Researcher: The target is a DNA methyltransferase from Bacillales.

Target sequence: MRVIAGEHKGRALKAVPNQLTRPTTDKVKESLFSVLGPFFDGGECLDLFAGSGGLGIEALSRGMTHCIFVDKQGKAVETIKQNLTTLRLTDNSEVYRNDALRALKAVVKREKQFDLIFLDPPYHKMSYEGLLEQISEAGILGADGRIVCEHDAKKELPEFIAGLQAVKQDVYGNTTAITIYQAAREDE

Starting binder: EPISYEEASRILNALLDWKNENFPDVPMFVGVLGDKLAIQLDGHTFLFDAETQTGVHYDPDGRSVPVDFDELVRRALEVIEEWVRRN

The predicted pose of the binder on its target:
């Protein structure tokens, strides 16, 4: 697993030890960030199921200013910290432990808005719809912000939910899908 | 008296686990901001630098008070208790 593009292109990332969840493949990352960027001129990221930090670190490498990484697993938090230290990205980062719903409550108290929010919950765990509702209600998505849901290709995510609209849906290898949400545009 | 980074981290994570078990709705997470141990708790930020053995408590208004590690934990517990009393 490695950084695909940007300042840290080609740098290796450590995987979380004994993790059952598969990291996002290099191909999926390349395709995703070609849609999101491919490069950014600053901005704030939130990676709520960060794993090894692959998505948030890619965003930082491509020009995002700051990323908050969250994972409920202490081993994941330590792996993210190691990757950030190796890449000299600690000053651009915060890394926290908790489950995503509890973390969102704490993030709301920071009165911070995000340009990219990554959601990749474990397959058996939580409703994407519930997460999307909570993010929308919390007001933490910036005006032009995007929520990136990585999910099983068999799971169908709604086109519209809680004032959000899916603006991109792609499937990779019949197993992984990416759905990107933005605030729904007002026609009137 | 000095506390290692590893022991401080273990204690803060134990505090989070205790909070999650007993008061799951308190807005809190534990980790690092840069290379300092951090608690984000109901709009409060607690930072601790194990190399210098110094910490700081920022309240939701941005006012800061220097703290050592024991005082950091005590103040975090007080914030949790106050939140529980109100909610």
């Amino acid at each position: 697993m490695r950084v695909i593009a940007g300042e840290h292109k080609g740098r290796a990332l450590k995987a979380v030890p004994n993790q059952l969840t598969r990291p996002t493949t290099d191909k999926v990352k390349e395709s995703l960030f070609s849609v999101l960027g491919p490069f950014f001129d600053g901005g704030e990221c939130l990676d709520l199921f960060a794993g090894s930090g692959g998505l948030g670190i890619e965003a930082l490498s491509r020009g995002m200013t700051h990323c908050i990484f969250v994972d409920k697993q202490g081993k994941a938090v330590e792996t993210i910290k190691q990757n950030l230290t190796t890449l000299r990205l600690t000053d651009n980062s915060e890394v926290y432990r908790n489950d995503a719903l509890r973390a969102l409550k704490a993030v709301v108290k920071r009165e911070k808005q995000f340009d990219l929010i990554f959601l990749d919950p474990p397959y058996h765990k939580m409703s994407y719809e519930g997460l999307l509702e909570q993010i929308s209600e919390a007001g933490i998505l910036g005006a032009d912000g995007r929520i990136v849901c990585e999910h099983d290709a068999k799971k169908e995510l709604p086109e519209f939910i809680a004032g959000l609209q899916a603006v991109k849906q792609d499937v990779y290898g019949n197993t992984t899908a990416i759905t990107i949400y933005q605030a729904a545009r007002e026609d009137e | 008296e000095p506390i290692s980074y590893e022991e401080a981290s273990r204690i803060l994570n134990a505090l989070l686990d205790w909070k999650n078990e007993n008061f799951p709705d308190v807005p809190m997470f534990v980790g690092v901001l840069g290379d300092k141990l951090a608690i984000q708790l109901d709009g409060h930020t607690f930072l601790f630098d194990a190399e210098t053995q110094t910490g700081v408590h920022y309240d939701p208004d941005g006012r800061s008070v220097p703290v050592d590690f024991d005082e950091l934990v005590r103040r975090a517990l007080e914030v949790i208790e106050e939140w529980v009393r109100r909610n």

Modeller: Every structure and outcome here comes from computation, and none from measurement.

Researcher: The binder's Asn13, in its first helix, hydrogen-bonds to target Arg97 and rests against it. What does p.Asn13His do?

Modeller: It is predicted to destabilize the complex severely. No reliable binding arrangement emerges, perhaps because the bulkier ring cannot reproduce the small amide's hydrogen bonding.

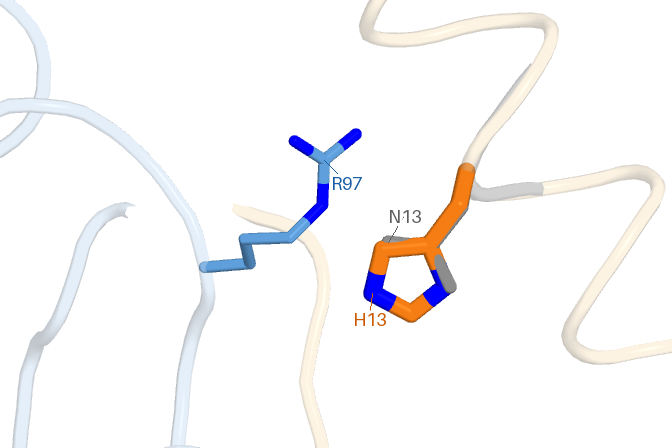
Here p.Asn13His is overlaid on the earlier pose beside target Arg97, with the old side chain gray, the new orange and target residues blue. Throughout, dashed lines are the polar contacts of just the one model drawn; the description keeps to bonds found in a majority of the models.

Researcher: And p.Leu33Lys, in a binder loop where leucine lies against target Glu94?

Modeller: This substitution is predicted to stabilize the complex, so the mutant becomes the reference, the design to build on and compare against. Lysine still touches Glu94, and its positive charge may suit that acidic neighbour. It also approaches the positive target Arg110, however, so the contacts only partly explain the gain.

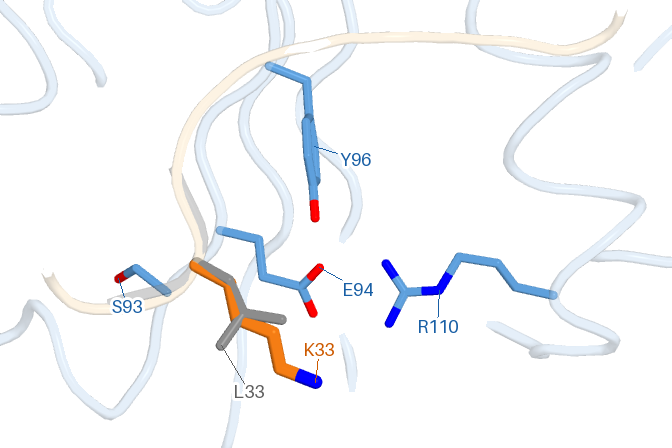
The p.Leu33Lys site with target Ser93, Glu94, Tyr96 and Arg110.

Researcher: What about p.Tyr5Val, p.Val32Thr and p.Leu77Ile together? Binder Tyr5 hydrogen-bonds to target Lys81. Binder Val32 touches target Lys81 and Val95, pairing backbones with the latter, while Leu77, in the binder's second helix, makes no lasting target contact.

Modeller: Predicted stability is essentially unchanged, and the reference stays. Val5 loses the hydrogen bond, and Ile77 remains out of contact. Thr32 stops packing against Val95 but keeps the backbone bond and the Lys81 contact. The lost interactions appear dispensable.

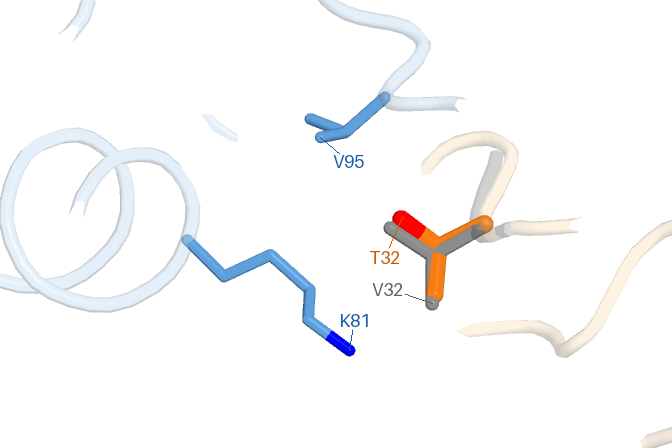
The p.Val32Thr site with target Lys81 and Val95.

Researcher: Consider p.Asn13Gln, p.Asp25Tyr and p.Met28Tyr. Binder Asn13 bonds to target Arg97, binder Asp25 forms a salt bridge with target Lys105, and the binder's Met28 backbone bonds to target Asn98.

Modeller: Together they are predicted to destabilize the complex greatly, leaving the binder's placement uncertain. The longer amide, lost charge or added aromatic bulk could each be responsible.

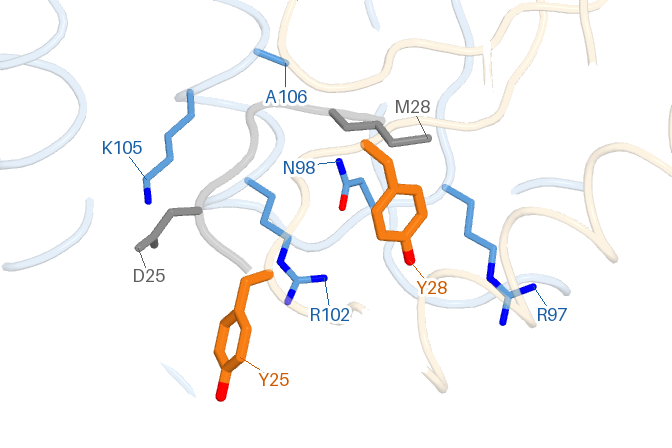
Substitutions p.Met28Tyr and p.Asp25Tyr near target Arg97, Asn98, Arg102 and Lys105.

Researcher: In the binder's first helix, Asn20 hydrogen-bonds to target Asn98 and Arg102, and leans on the latter. How does p.Asn20Glu fare?

Modeller: A large destabilization is predicted. Glutamate gains a salt bridge with Arg102 but loses the amide's hydrogen bonds. Binder Leu16 and Phe29 also lose contact with target Asn98 and Val70, respectively. Charge pairing apparently cannot replace the original fit.

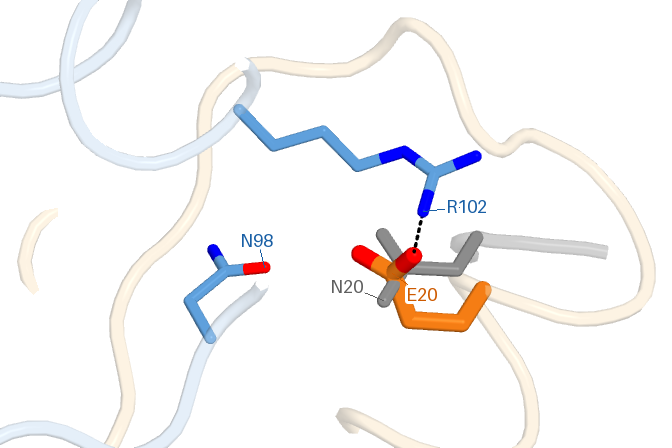
The p.Asn20Glu site with target Asn98 and Arg102.

Researcher: Suppose p.Asn20Glu comes with p.Asn13Glu and p.Lys33Arg, also changing the binder residues that meet target Arg97 and Glu94?

Modeller: That combination is predicted to destabilize the complex sharply. Binder Glu13, Glu20 and Arg33 form salt bridges with target Arg97, Arg102 and Glu94, respectively, yet the asparagines' hydrogen bonds disappear. Their geometry may matter more than opposite charges, though the effects are entangled.

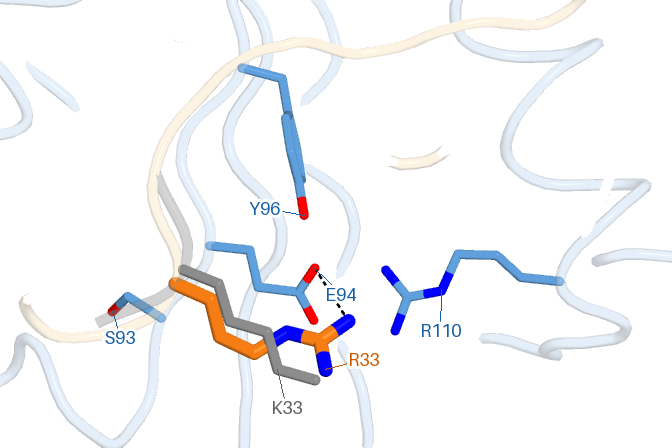
The p.Lys33Arg site with target Ser93, Glu94, Tyr96 and Arg110.

Researcher: Gln40, on the binder's second strand, hydrogen-bonds to target Tyr96 and sits against it and target Arg110. What happens with p.Gln40Glu?

Modeller: It is predicted to destabilize the complex substantially. Glutamate keeps the packing and forms a salt bridge with Arg110, but loses the Tyr96 hydrogen bond and brings negative charge near target Glu94. A neutral amide probably suits this patch of mixed charges better.

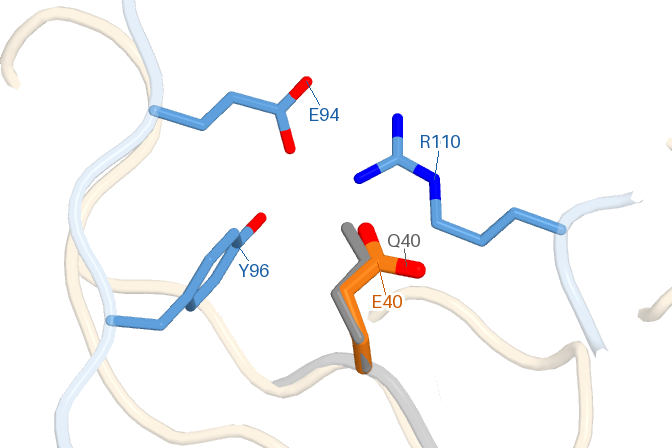
The p.Gln40Glu site with target Glu94, Tyr96 and Arg110.

Researcher: And p.Gln40Glu alongside p.Pro27Asp and p.Phe29Met? The binder's loop residue Pro27 touches target Lys105, Ala106 and Lys109. Phe29, on its first strand, nestles among target Val70, Tyr96, Ala103, Ala106 and Val107.

Modeller: This mutant is predicted to destabilize the complex, though less than p.Gln40Glu alone. Asp27 pairs with Lys109, while binder Asp25 loses its bridge to Lys105. Met29 keeps the ring's partners except Val70, and Glu40 again lies near target Glu94. Either added substitution might soften the damage.

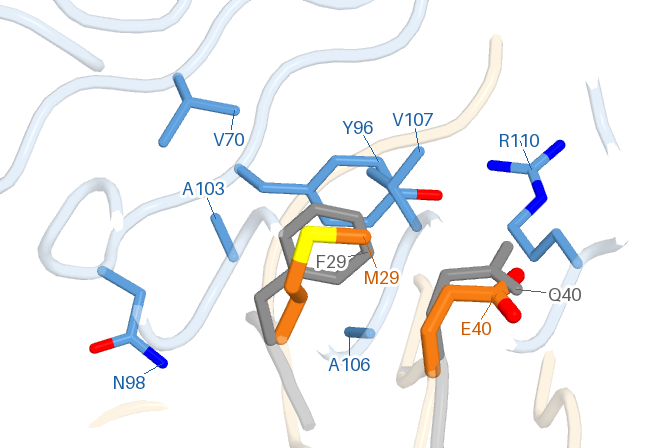
Substitutions p.Phe29Met and p.Gln40Glu among target Val70, Tyr96, Ala103, Ala106, Val107 and Arg110.

Researcher: Take p.Asp17Tyr, p.Asn20Asp and p.Asp25Ala. The original aspartates form salt bridges with target Arg97 and Lys105, and the asparagine bonds to target Asn98 and Arg102.

Modeller: The prediction is a heavily destabilized complex with no dependable arrangement. Removing those bridges while charging position 20 may cost too much polar pairing.

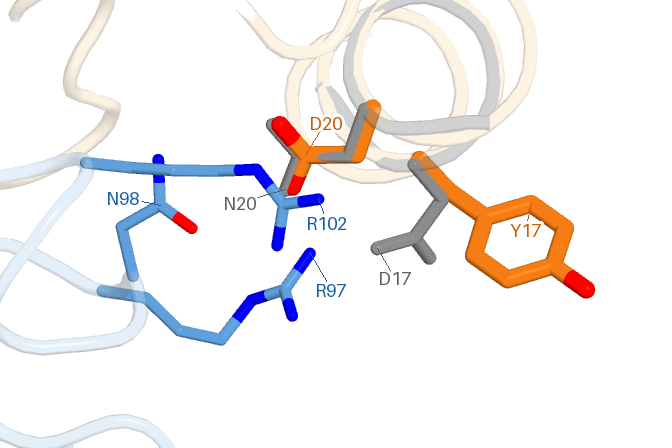
Substitutions p.Asn20Asp and p.Asp17Tyr overlaid on the earlier pose, with target Arg97, Asn98 and Arg102.

Researcher: What of p.Asn13Val, p.Ala38Ile and p.Gln40Glu? Binder Asn13 engages target Arg97, while binder Ala38 and Gln40 both touch target Tyr96.

Modeller: They are predicted to destabilize the complex strongly, and the binder finds no clear position. Glu40 is unfavorable by itself and valine lacks a hydrogen-bonding side chain, so Ile38 cannot be judged separately.

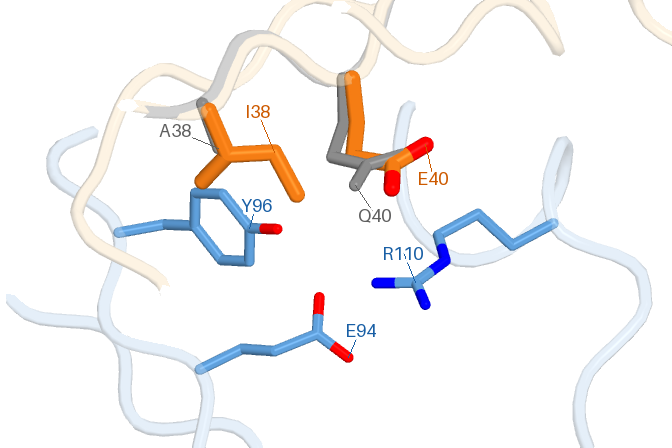
Substitutions p.Gln40Glu and p.Ala38Ile overlaid on the earlier pose, with target Glu94, Tyr96 and Arg110.

Researcher: How about p.Asn20His, p.Val30His and p.Asp42Ala? Binder Asn20 meets target Asn98 and Arg102, binder Val30 pairs backbones with target Arg97, and binder Asp42 forms a salt bridge with target Lys109.

Modeller: Severe destabilization is expected, with no trustworthy placement. Alanine cannot keep the bridge, and the histidines might crowd their neighbours, but no single cause stands out.

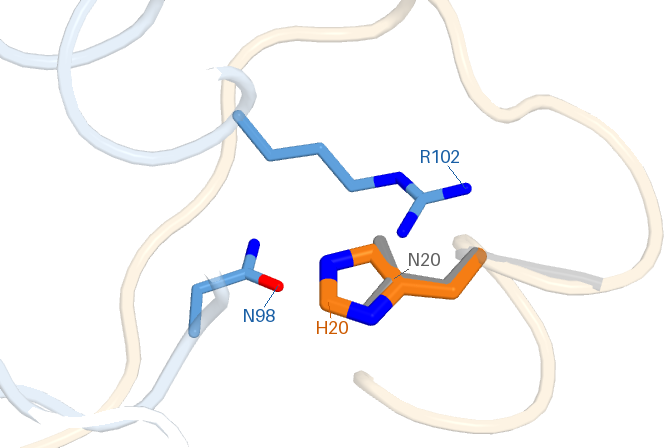
Substitution p.Asn20His overlaid on the earlier pose, with target Asn98 and Arg102.

Researcher: Binder Phe29 occupies the hydrophobic patch between target Tyr96 and the helix carrying target Ala103. What does p.Phe29Trp do?

Modeller: It is predicted to destabilize the complex greatly. Tryptophan reaches target Ile68 and Asn98 and bonds to the Ala103 backbone. However, binder Leu16 loses contact with target Arg97 and Asn98, and binder Asn13 loses its backbone bond to Arg97. The larger ring may wedge the binder's first helix away.

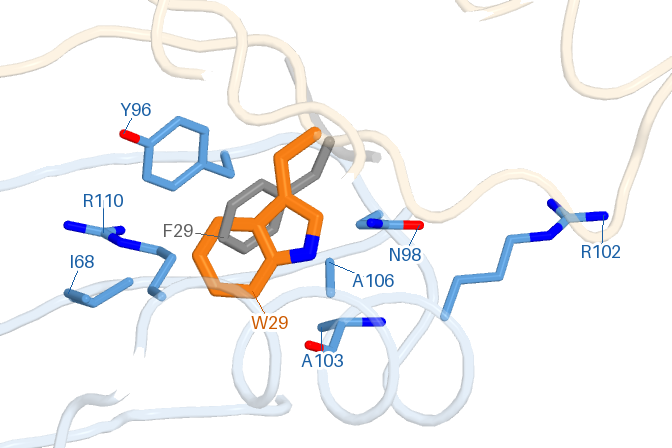
The p.Phe29Trp site with target Ile68, Tyr96, Asn98, Ala103 and Ala106.

Researcher: And p.Asp17Glu, p.Pro27Val and p.Gln40Arg? The aspartate pairs with target Arg97, the proline rests on the target helix, and the glutamine meets target Tyr96 and Arg110.

Modeller: These are predicted to destabilize the complex drastically, leaving its geometry unresolved. Arginine might repel Arg110, although either accompanying change could also disturb the fit.

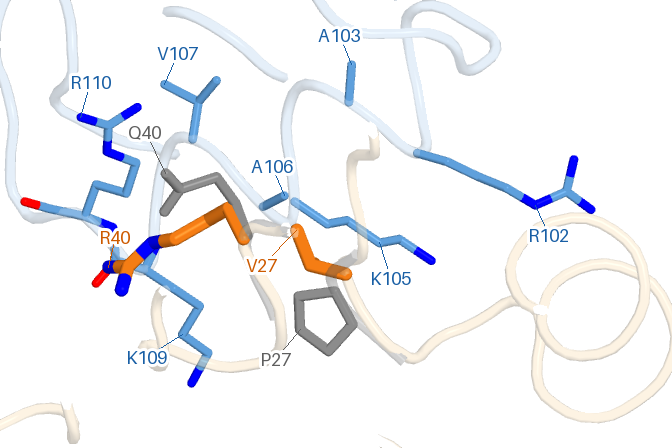
Substitutions p.Gln40Arg and p.Pro27Val overlaid on the earlier pose, with target Lys105, Ala106, Lys109 and Arg110.

Researcher: What about p.Pro27Gln alone, where proline touches target Lys105, Ala106 and Lys109?

Modeller: A major loss of stability is predicted, with no credible docking. Proline's compact ring probably both shapes the binder loop and fits the target helix.

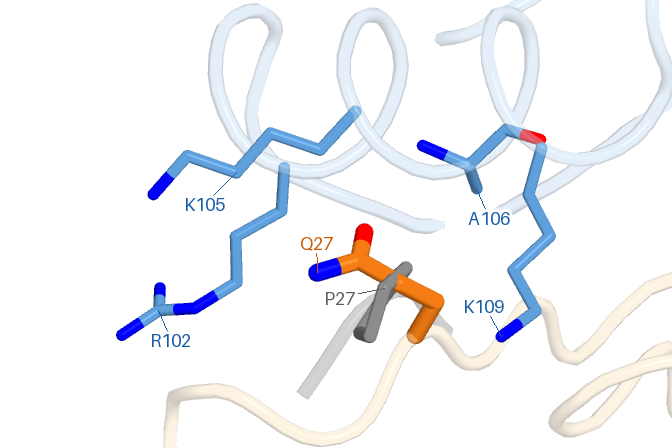
The p.Pro27Gln site with target Arg102, Lys105, Ala106 and Lys109.

Researcher: Consider p.Asn13Thr, p.Val30Pro and p.Val32Arg. Binder Asn13 and Val30 hydrogen-bond to target Arg97, and binder Val32 contacts target Lys81 and Val95.

Modeller: This mutant is predicted to destabilize the complex severely, and no convincing arrangement appears. Proline lacks the backbone hydrogen used in strand pairing, arginine may repel Lys81, and threonine removes the amide. Any could contribute.

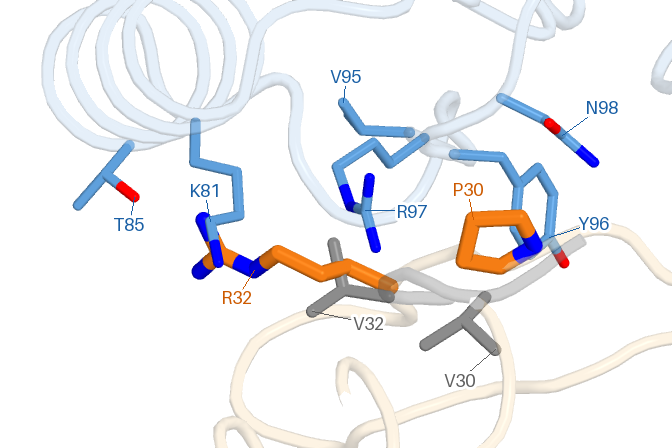
Substitutions p.Val32Arg and p.Val30Pro overlaid on the earlier pose, with target Lys81, Val95 and Arg97.

Researcher: What of p.Phe29Met, p.Val32Thr and p.Leu77Ile? The phenylalanine fills the patch beside target Tyr96, the valine meets target Lys81 and Val95, and the leucine has no regular target partner.

Modeller: They are predicted to stabilize the complex greatly, making this mutant the reference. Met29 lies against target Tyr96, Ala103, Ala106 and Val107. Thr32 keeps the Lys81 contact and Val95 backbone bond, and Ile77 stays clear. Since those latter substitutions change little alongside p.Tyr5Val, methionine is the likeliest contributor, though it never appears alone. Its flexible chain may settle into the patch more easily than a ring.

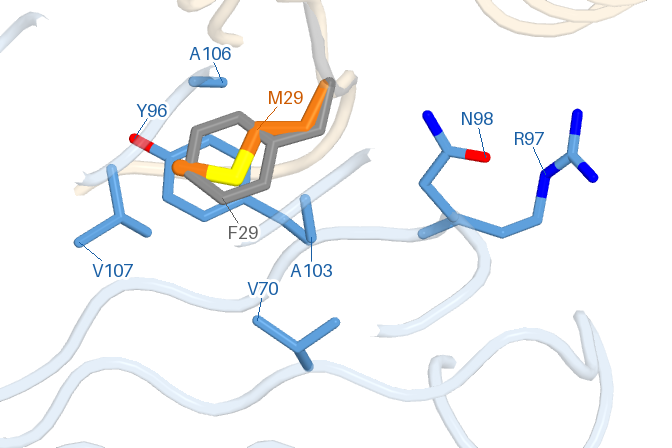
The p.Phe29Met site with target Val70, Tyr96, Ala103, Ala106 and Val107.

Researcher: Which design comes out best overall?

Modeller: The one carrying p.Phe29Met, p.Val32Thr, p.Leu33Lys and p.Leu77Ile, predicted to form a far more stable complex than the starting binder, with a confidently modelled interface.

Final binder: EPISYEEASRILNALLDWKNENFPDVPMMVGTKGDKLAIQLDGHTFLFDAETQTGVHYDPDGRSVPVDFDELVRRAIEVIEEWVRRN

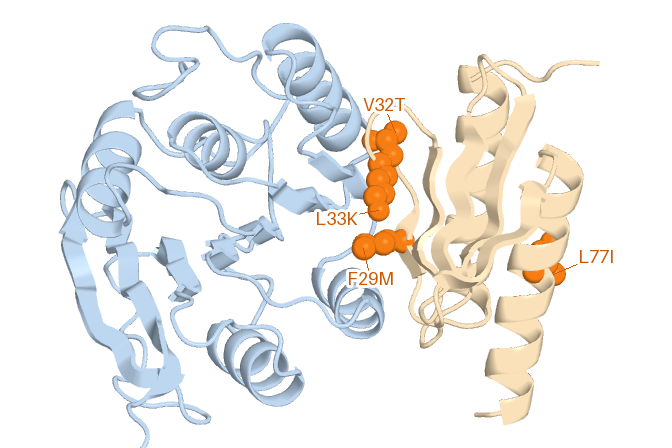
The final complex, with the target pale blue, the binder pale orange and side chains that differ from the start as orange spheres.

Researcher: What does this target want from a binder?

Modeller: The predictions favor a binder backbone that hydrogen-bonds, through positions 28, 30, 32 and 34, along target Ser93 to Asn98. Around it they favor flexible, hydrophobic methionine at binder position 29, proline at 27 and lysine at 33. Neutral amides suit binder positions 13, 20 and 40, facing target Arg97, Asn98 and Tyr96, respectively. The best design also keeps its aspartates at 17, 25 and 42 opposite target Arg97, Lys105 and Lys109, though their individual worth is untested.

The predictions disfavor tryptophan at 29, replacing the loop proline, and trading those amides for acids, even where a new salt bridge forms.